# Reshaping a minibinder against Tubby C 2

The target was Tubby C 2, a protein from Salinicoccus, or possibly one domain of it. The binder was a 66-residue minibinder with three helices.

Target sequence: MKQYQFKLSVDSNRKSVAIENDHDEPVGYIEKGVLRNCEKRNTYSYTSTRGESLTLGLKKRKFRDMNISKYIIISDDTELVFKERPGTSLLHFRVDGRIDDQFMSIEENWSGDMEVYFHGDHIATVKEDVASTETLILADSQLDDHSLKFGILVLMYFMFKLYKRESWDVANLLA

Starting binder: MSIFWKQVVKYLIEIIKNIDDPKKAKDILKKLAKLIKKNLSDLDEEDKKIALGKLRFALRIVREEQ

Structure prediction before any mutation:
């Protein structure tokens, strides 16, 4: 198992946020991104230290359409769409997508952490460390931190946090 | 379309029309939440998910304009 960590700054300026491995070496950087037809506040880019990059954004929705969240991912000439999966829980986070026709699933666990699966295998858990307020990525030892899978799980964590916040607010509005 | 869904759509339209007035948009959001809460038990599981999804969508657009 490999560990990565990053701190999310709440500064008013756009900032590059470094993801570091457990040797304090950066493996990539997160920053604000822009995608056509995606929400400006909810679009992020990840660039690995080898120069590979992707941008992931929450697709804008029309209020008359189905209200399943869609996440647009652009990497080089590749466009992927991950979709919110209606689960057994009404407010449960789950998104599914495919990379080269192989299934990827990202979902909330019972502890409120984000679990990541690829081709049926668990490849990572992403959680917030309460003591340090860092975000921890606990990854399978064979997960390549320059892969598209890694970039997707990193950026999807921002969507997970957004979804959890909104679900909490919806629950409060219904209380 | 049922009366419930017509009312949901009406509130979503009113939120969009009033997006530049945060207090008014928030008040309309609360009315939408009350409507959904009142009818939630009468909806099947698929319609419950849709109604809650529309409420989450409304919340997001109100927050985006702040």
């Amino acid at each position: 198992m490999k560990q990565y960590q990053f701190k999310l700054s709440v500064d008013s300026n756009r900032k590059s946020v470094a993801i570091e491995n457990d040797h304090d070496e950066p493996v990539g950087y997160i920053e604000k991104g822009v995608l056509r037809n995606c929400e400006k506040r909810n679009t992020y880019s990840y660039t690995s230290t080898r120069g590979e990059s992707l941008t992931l954004g929450l697709k804008k929705r029309k209020f008359r359409d189905m209200n399943i969240s869609k996440y647009i991912i652009i990497s080089d000439d590749t466009e992927l769409v991950f979709k919110e999966r209606p689960g057994t829980s009404l407010l449960h986070f789950r998104v599914d997508g495919r990379i080269d026709d192989q299934f990827m699933s990202i979902e909330e666990n019972w502890s409120g952490d984000m679990e990541v699966y690829f081709h049926g295998d668990h490849i990572a858990t992403v959680k917030e460390d309460v003591a340090s307020t860092e975000t921890l990525i606990l990854a399978d030892s064979q997960l390549d931190d320059h892969s598209l899978k890694f970039g997707i799980l990193v950026l999807m964590y921002f969507m997970f946090k957004l979804y959890k916040r909104e679900s909490w607010d919806v629950a409060n509005l219904l209380a | 379309m049922s009366i419930f869904w017509k009312q949901v759509v009406k509130y979503l339209i009113e939120i969009i029309k009033n997006i530049d007035d945060p207090k008014k948009a928030k008040d309309i959001l609360k009315k939408l939440a009350k409507l959904i809460k009142k009818n939630l038990s009468d909806l099947d599981e698929e319609d419950k998910k849709i109604a809650l999804g529309k409420l989450r969508f409304a919340l997001r657009i109100v927050r985006e304009e702040q």

The site included the target's C-terminal helix, from about Leu162 to Leu174, the loops bearing Glu39, Phe63 and Leu90, and the strand residue Glu84. The binder faced it mainly with helix 3.

All structures and outcomes here were computed predictions, unchecked by experiment. In each trial, a script made substitutions in the template, the best binder up to that point.

## The target's C-terminal helix and Phe63 loop

Trial 1 changed lysine 37 to glutamate, lysine 54 to arginine and leucine 55 to histidine. Of the two, template and variant, the better predicted binder was the template, by far. The variant could not be placed reliably. In the template, Lys37 and Lys54 hydrogen-bonded to the target backbone at Leu174 and Asp65, while Leu55 lay against the target's Val170 and Leu174. An acid beside a helix's electronegative C-terminal end, or polar histidine on a greasy patch, could explain the loss.

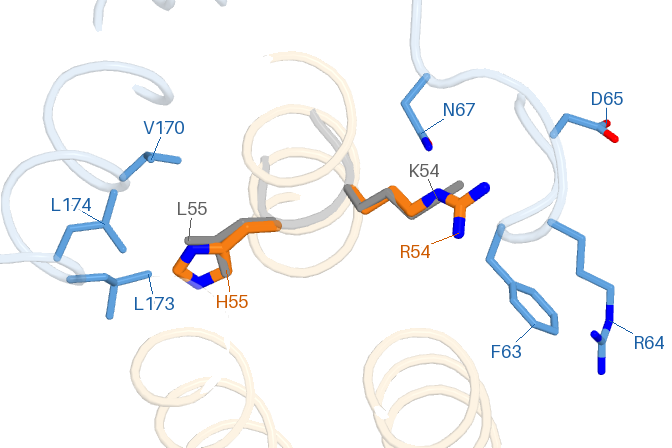
Lysine 54 to arginine and leucine 55 to histidine, overlaid on the template's pose near target Asp65, Val170 and Leu174, with old side chains gray, new ones orange and target residues blue. Throughout, dashed lines are the polar contacts of just the one model drawn; the description keeps to bonds found in a majority of the models.

Trial 2 introduced leucine 12 to phenylalanine and alanine 33 to valine, and the result was a decline in predicted binding. Phe12 made fuller contact with the target's Phe63, and Val33 still met its Leu173. However, the binder's Ile13 and Leu29 lost those respective partners, suggesting that added bulk displaced neighbours.

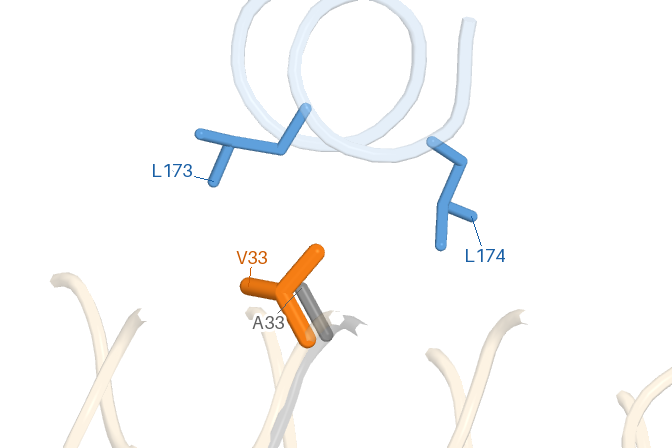
Alanine 33 to valine, beside target Leu173 and Leu174.

Trial 3 changed arginine 56 to lysine, phenylalanine 57 to glutamine and glutamate 64 to tyrosine. According to the prediction, this variant bound far worse than the template. Its position was uncertain. Arg56 had formed salt bridges with the target's Glu84 and Glu166, a span that lysine's compact amine may not cover. Glutamine also removed a ring that had rested on the target's Arg61 and Phe63, while Glu64 had merely sat near its Glu39.

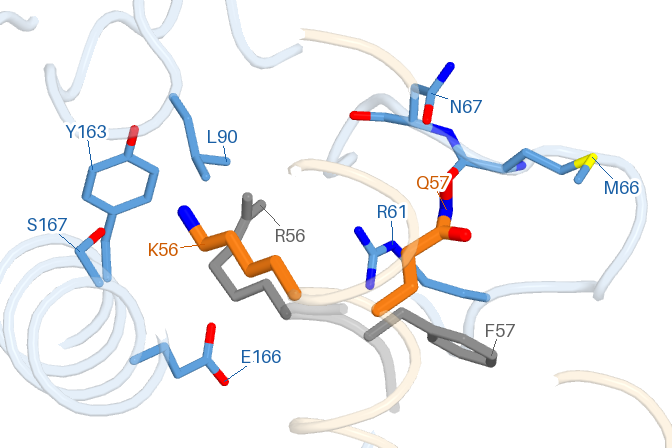
Arginine 56 to lysine and phenylalanine 57 to glutamine, near target Arg61, Tyr163 and Glu166.

Trial 4 changed valine 9 to glutamate, leucine 52 to asparagine and arginine 56 to tyrosine. The template was much the stronger predicted binder of the pair. No dependable arrangement emerged for the variant. Val9 had only grazed the target, but Leu52 had covered its Leu90, a poor partner for polar asparagine. Tyrosine could not reproduce Arg56's salt bridges, again implicating that position without isolating it.

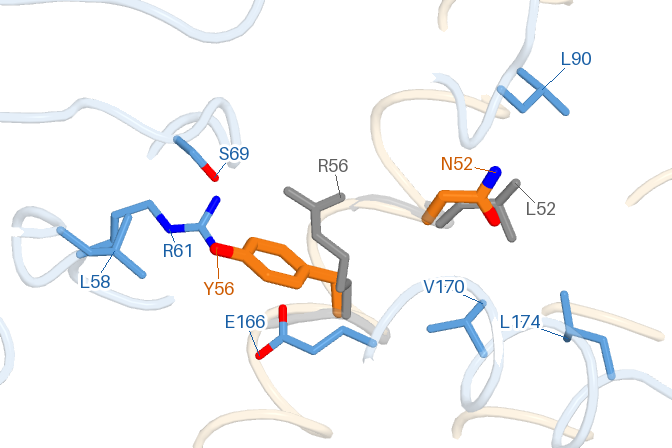
Arginine 56 to tyrosine and leucine 52 to asparagine, overlaid on the template's pose near target Leu90 and Glu166.

## Along the binder's third helix

Trial 5 brought in isoleucine 16 to histidine and glycine 53 to threonine, and predicted binding improved. His16 kept the contact with the target's Phe63. Where glycine had made no lasting contact, Thr53 reached the target's Asn67 and Ile68 and hydrogen-bonded to its Glu84. Filling that space with a small polar side chain plausibly helped. Both substitutions entered the template.

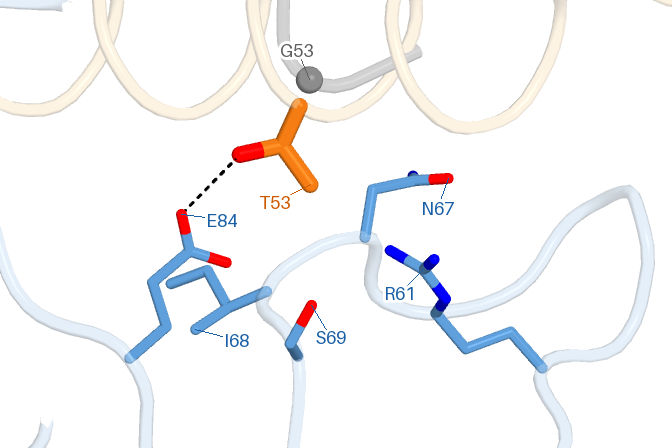
Glycine 53 to threonine, with target Asn67, Ile68 and Glu84.

Trial 6 changed lysine 37 to leucine, leucine 55 to phenylalanine and arginine 60 to glutamate. The model had this variant binding far worse than the template. It lacked a trustworthy placement. Arg60 had paired with the target's Glu39 and Glu166, which would probably repel glutamate. Leu37 could not donate lysine's hydrogen bond, and Phe55 may have fitted poorly against the target's Val170 and Leu174.

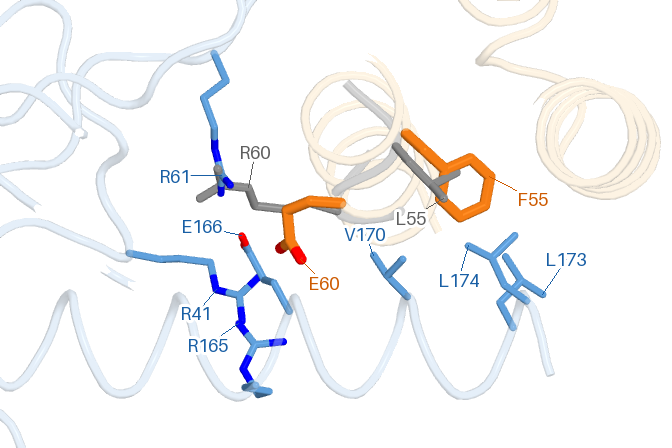
Arginine 60 to glutamate and leucine 55 to phenylalanine, near target Glu166, Val170 and Leu174.

Trial 7 paired alanine 33 to valine with isoleucine 50 to leucine. Between variant and template, the better predicted binder was the template. Both new side chains gained contact, Val33 with the target's Leu173 and Leu50 with its Met66. Yet the binder's Leu12 left the target's Phe63 and, as in trial 2, Leu29 left Leu173, hinting that valine crowded this spot.

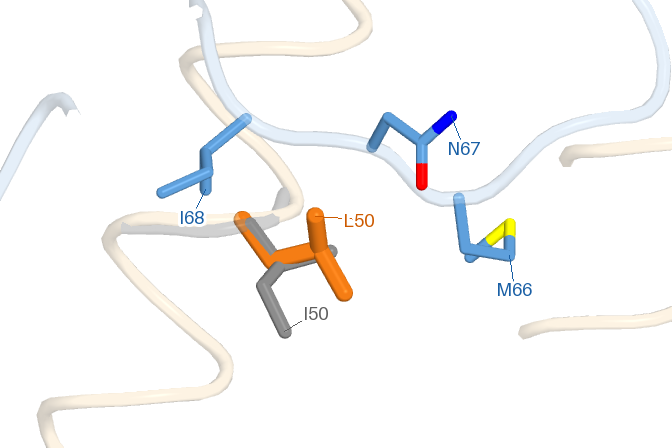
Isoleucine 50 to leucine, beside target Met66, Asn67 and Ile68.

Trial 8 introduced phenylalanine 57 to leucine and arginine 60 to histidine, giving an improvement in predicted binding. Leu57 kept the ring's contacts with the target's Arg61 and Phe63. His60 gave up arginine's salt bridges and settled against the target's Glu39 and Arg61. Relief of repulsion from Arg61 may have outweighed that sacrifice and the loss of Thr53's hydrogen bond. Both substitutions were carried forward.

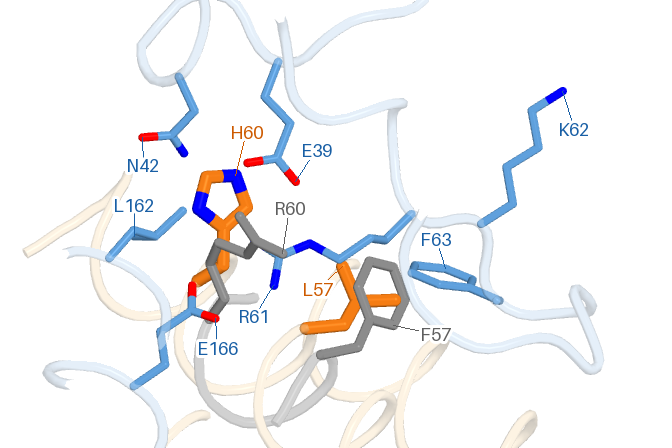
Arginine 60 to histidine and phenylalanine 57 to leucine, among target Glu39, Arg61, Phe63 and Glu166.

## The target's Leu90 and Glu39 loops

Trial 9 changed alanine 33 to glycine, lysine 49 to leucine and leucine 57 to isoleucine. According to the prediction, the variant bound worse than the template. Lys49 had made a salt bridge with the target's Glu84 and hydrogen bonds to its Tyr163 and the backbone of Leu90 and His92. Leucine kept only nonpolar contacts, a likely cost. Ile57 traded the target's Phe63 for Met66, while position 33 stayed marginally in touch.

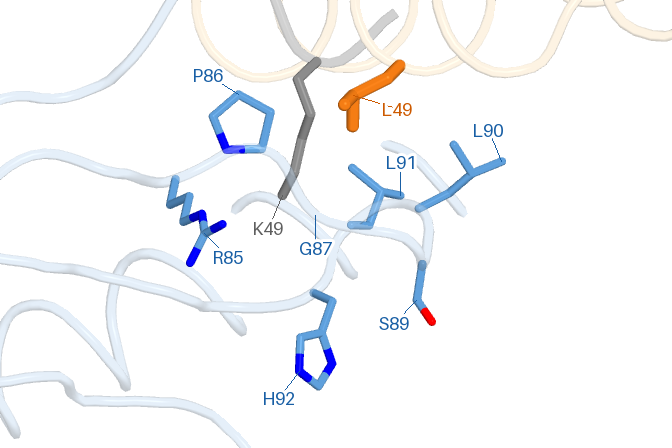
Lysine 49 to leucine, beside target Pro86, Leu90 and His92.

Trial 10 changed leucine 40 to methionine, glutamate 45 to phenylalanine and isoleucine 61 to aspartate. Of the two designs, the better predicted binder was the variant, by a wide margin. Glu45 had only brushed the target's Leu90, whereas Phe45 lay across Thr88, Ser89 and Leu90. The binder's Asp61 exchanged contact with the target's Phe63 for a salt bridge to its Arg61, despite nearby Glu39. Met40 made little contact. The ring and the charge pair were both plausible contributors, and all three substitutions joined the template.

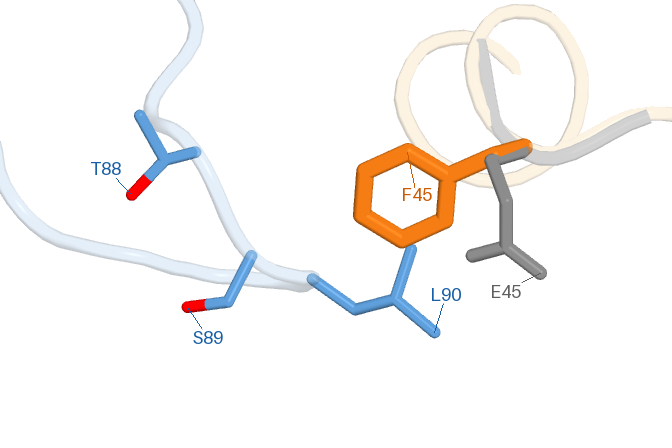
Glutamate 45 to phenylalanine, with the old binder overlaid on the new pose at target Thr88, Ser89 and Leu90.

Trial 11 introduced leucine 12 to glutamate and glutamate 64 to valine, with no real shift in predicted binding. Position 12 moved from the target's Phe63 to Met66. Val64 rested on the target's Glu39 and made a backbone hydrogen bond to Arg41. Removing a like-charge pairing with Glu39 may have offset losing the hydrogen bond to Asn42. The template stayed.

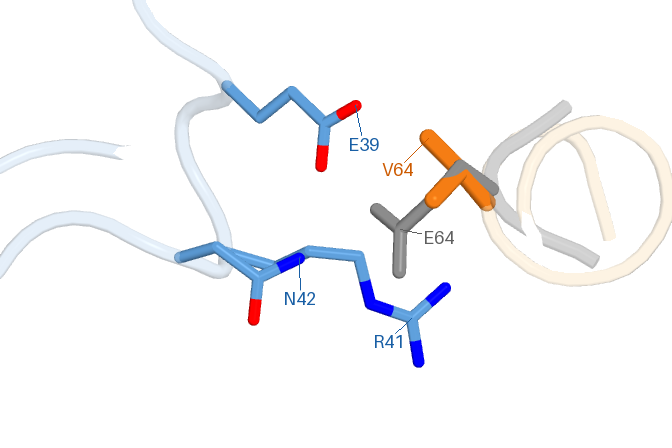
Glutamate 64 to valine, beside target Glu39, Arg41 and Asn42.

Trial 12 combined leucine 12 to glutamate with leucine 52 to alanine. The variant was predicted to bind much as the template did, and was not adopted. Glu12 stayed against the target's Phe63, and Ala52 lost Leu90 but kept Leu91. With the binder's Phe45 now covering Leu90, a large side chain at 52 may have been dispensable.

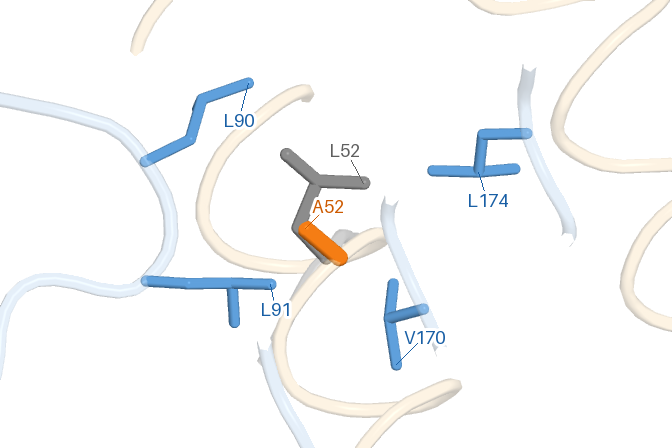
Leucine 52 to alanine, near target Leu90 and Leu91.

Trial 13 changed lysine 48 to leucine, lysine 49 to arginine and arginine 63 to glutamate. Of the pair, the template was by far the better predicted binder. Leu48 gained contact with the target's Leu90, but Arg49 lost lysine's hydrogen bond to the backbone of its Gly87. Glu63 turned a salt bridge with the target's Asp169 into a like-charge pairing. Either polar change could have been costly.

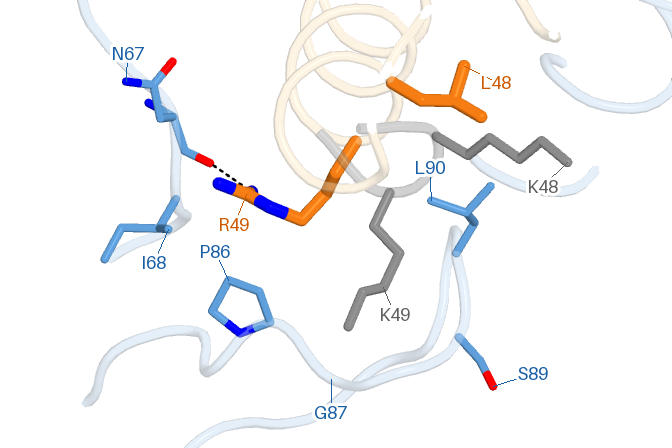
Lysine 49 to arginine and lysine 48 to leucine, beside target Pro86, Gly87 and Leu90.

## Around the binder's three helices

Trial 14 brought in lysine 48 to glutamine and glutamate 64 to valine, and predicted binding hardly moved. Gln48, like lysine, only skimmed the target's Leu90. Val64 again gave up the hydrogen bond to the target's Asn42 and leaned on Glu39, apparently an even exchange. The template was retained.

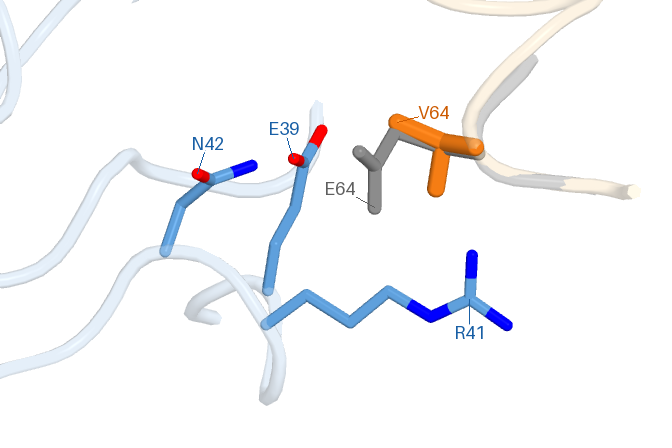
Glutamate 64 to valine, near target Glu39, Arg41 and Asn42.

Trial 15 changed valine 9 to glycine, aspartate 42 to lysine and leucine 52 to alanine. According to the prediction, the variant bound about as well as the template, which stayed. Positions 9 and 42 had no persistent target contact before or after. Ala52 again kept the target's Leu91, and the binder's Ile36 gained contact with Leu174, perhaps compensating as Lys37 lost its hydrogen bond there and Leu29 left Leu173.

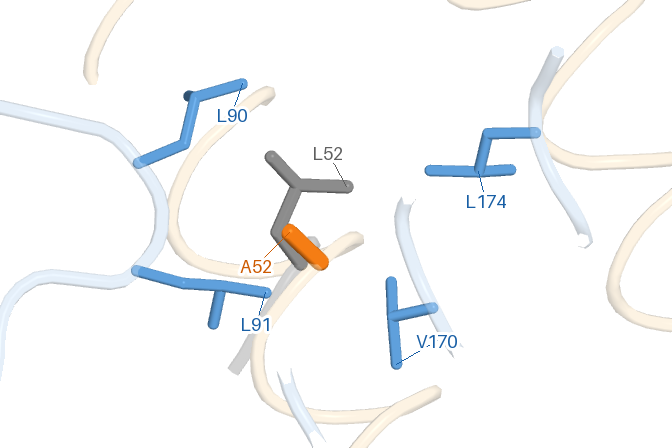
Leucine 52 to alanine, with target Leu90, Leu91, Val170 and Leu174.

Trial 16 changed serine 2 to lysine and valine 9 to glycine. Neither variant nor template emerged as the better predicted binder. Neither position engaged the target consistently in either design, which probably explained the indifference. The template stood.

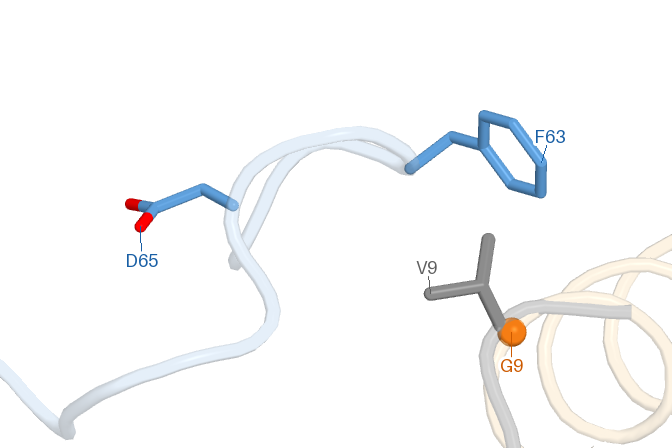
Valine 9 to glycine, near target Phe63 and Asp65.

## The interface as a whole

The best design came from trial 10 and carried His16, Met40, Phe45, Thr53, Leu57, His60 and Asp61. It was predicted to bind far better than the starting binder, with a confidently modelled interface.

Final binder: MSIFWKQVVKYLIEIHKNIDDPKKAKDILKKLAKLIKKNMSDLDFEDKKIALTKLRLALHDVREEQ

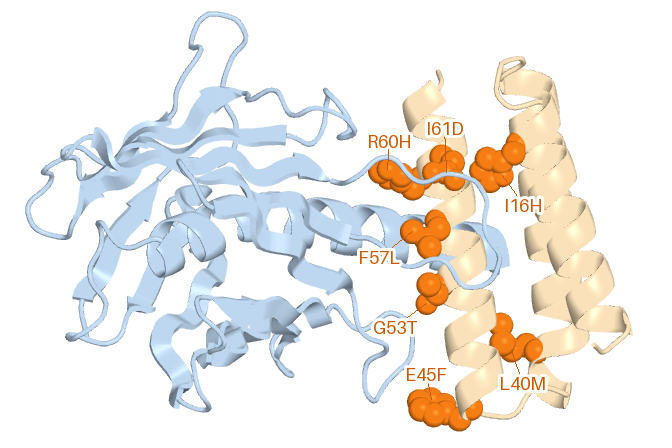
The final complex, with the target pale blue, the binder pale orange and side chains differing from the start as orange spheres.

Because substitutions came in groups, each positional preference remained an inference. The predictions favored nonpolar cover at the target's exposed patches: an aromatic at binder position 45 for the Leu90 loop, leucine at 55 for Val170 and Leu174, and leucine at 57 beside Arg61. Small side chains suited the binder's other close approaches, with alanine at 33 and threonine at 53.

They also favored matched charges: the binder's Arg56 for Glu84 and Glu166, Arg63 for Asp169, and Asp61 for the target's Arg61. Histidine suited position 60, amid mixed charges, and lysines at 37 and 49 supplied hydrogen bonds to the target backbone. Positions 2, 9, 12, 42, 48, 52 and 64 tolerated some change. The predictions argued against acids at 37, 60 or 63, extra bulk at 33, and replacing Lys49, Leu55 or Arg56, even with a related side chain.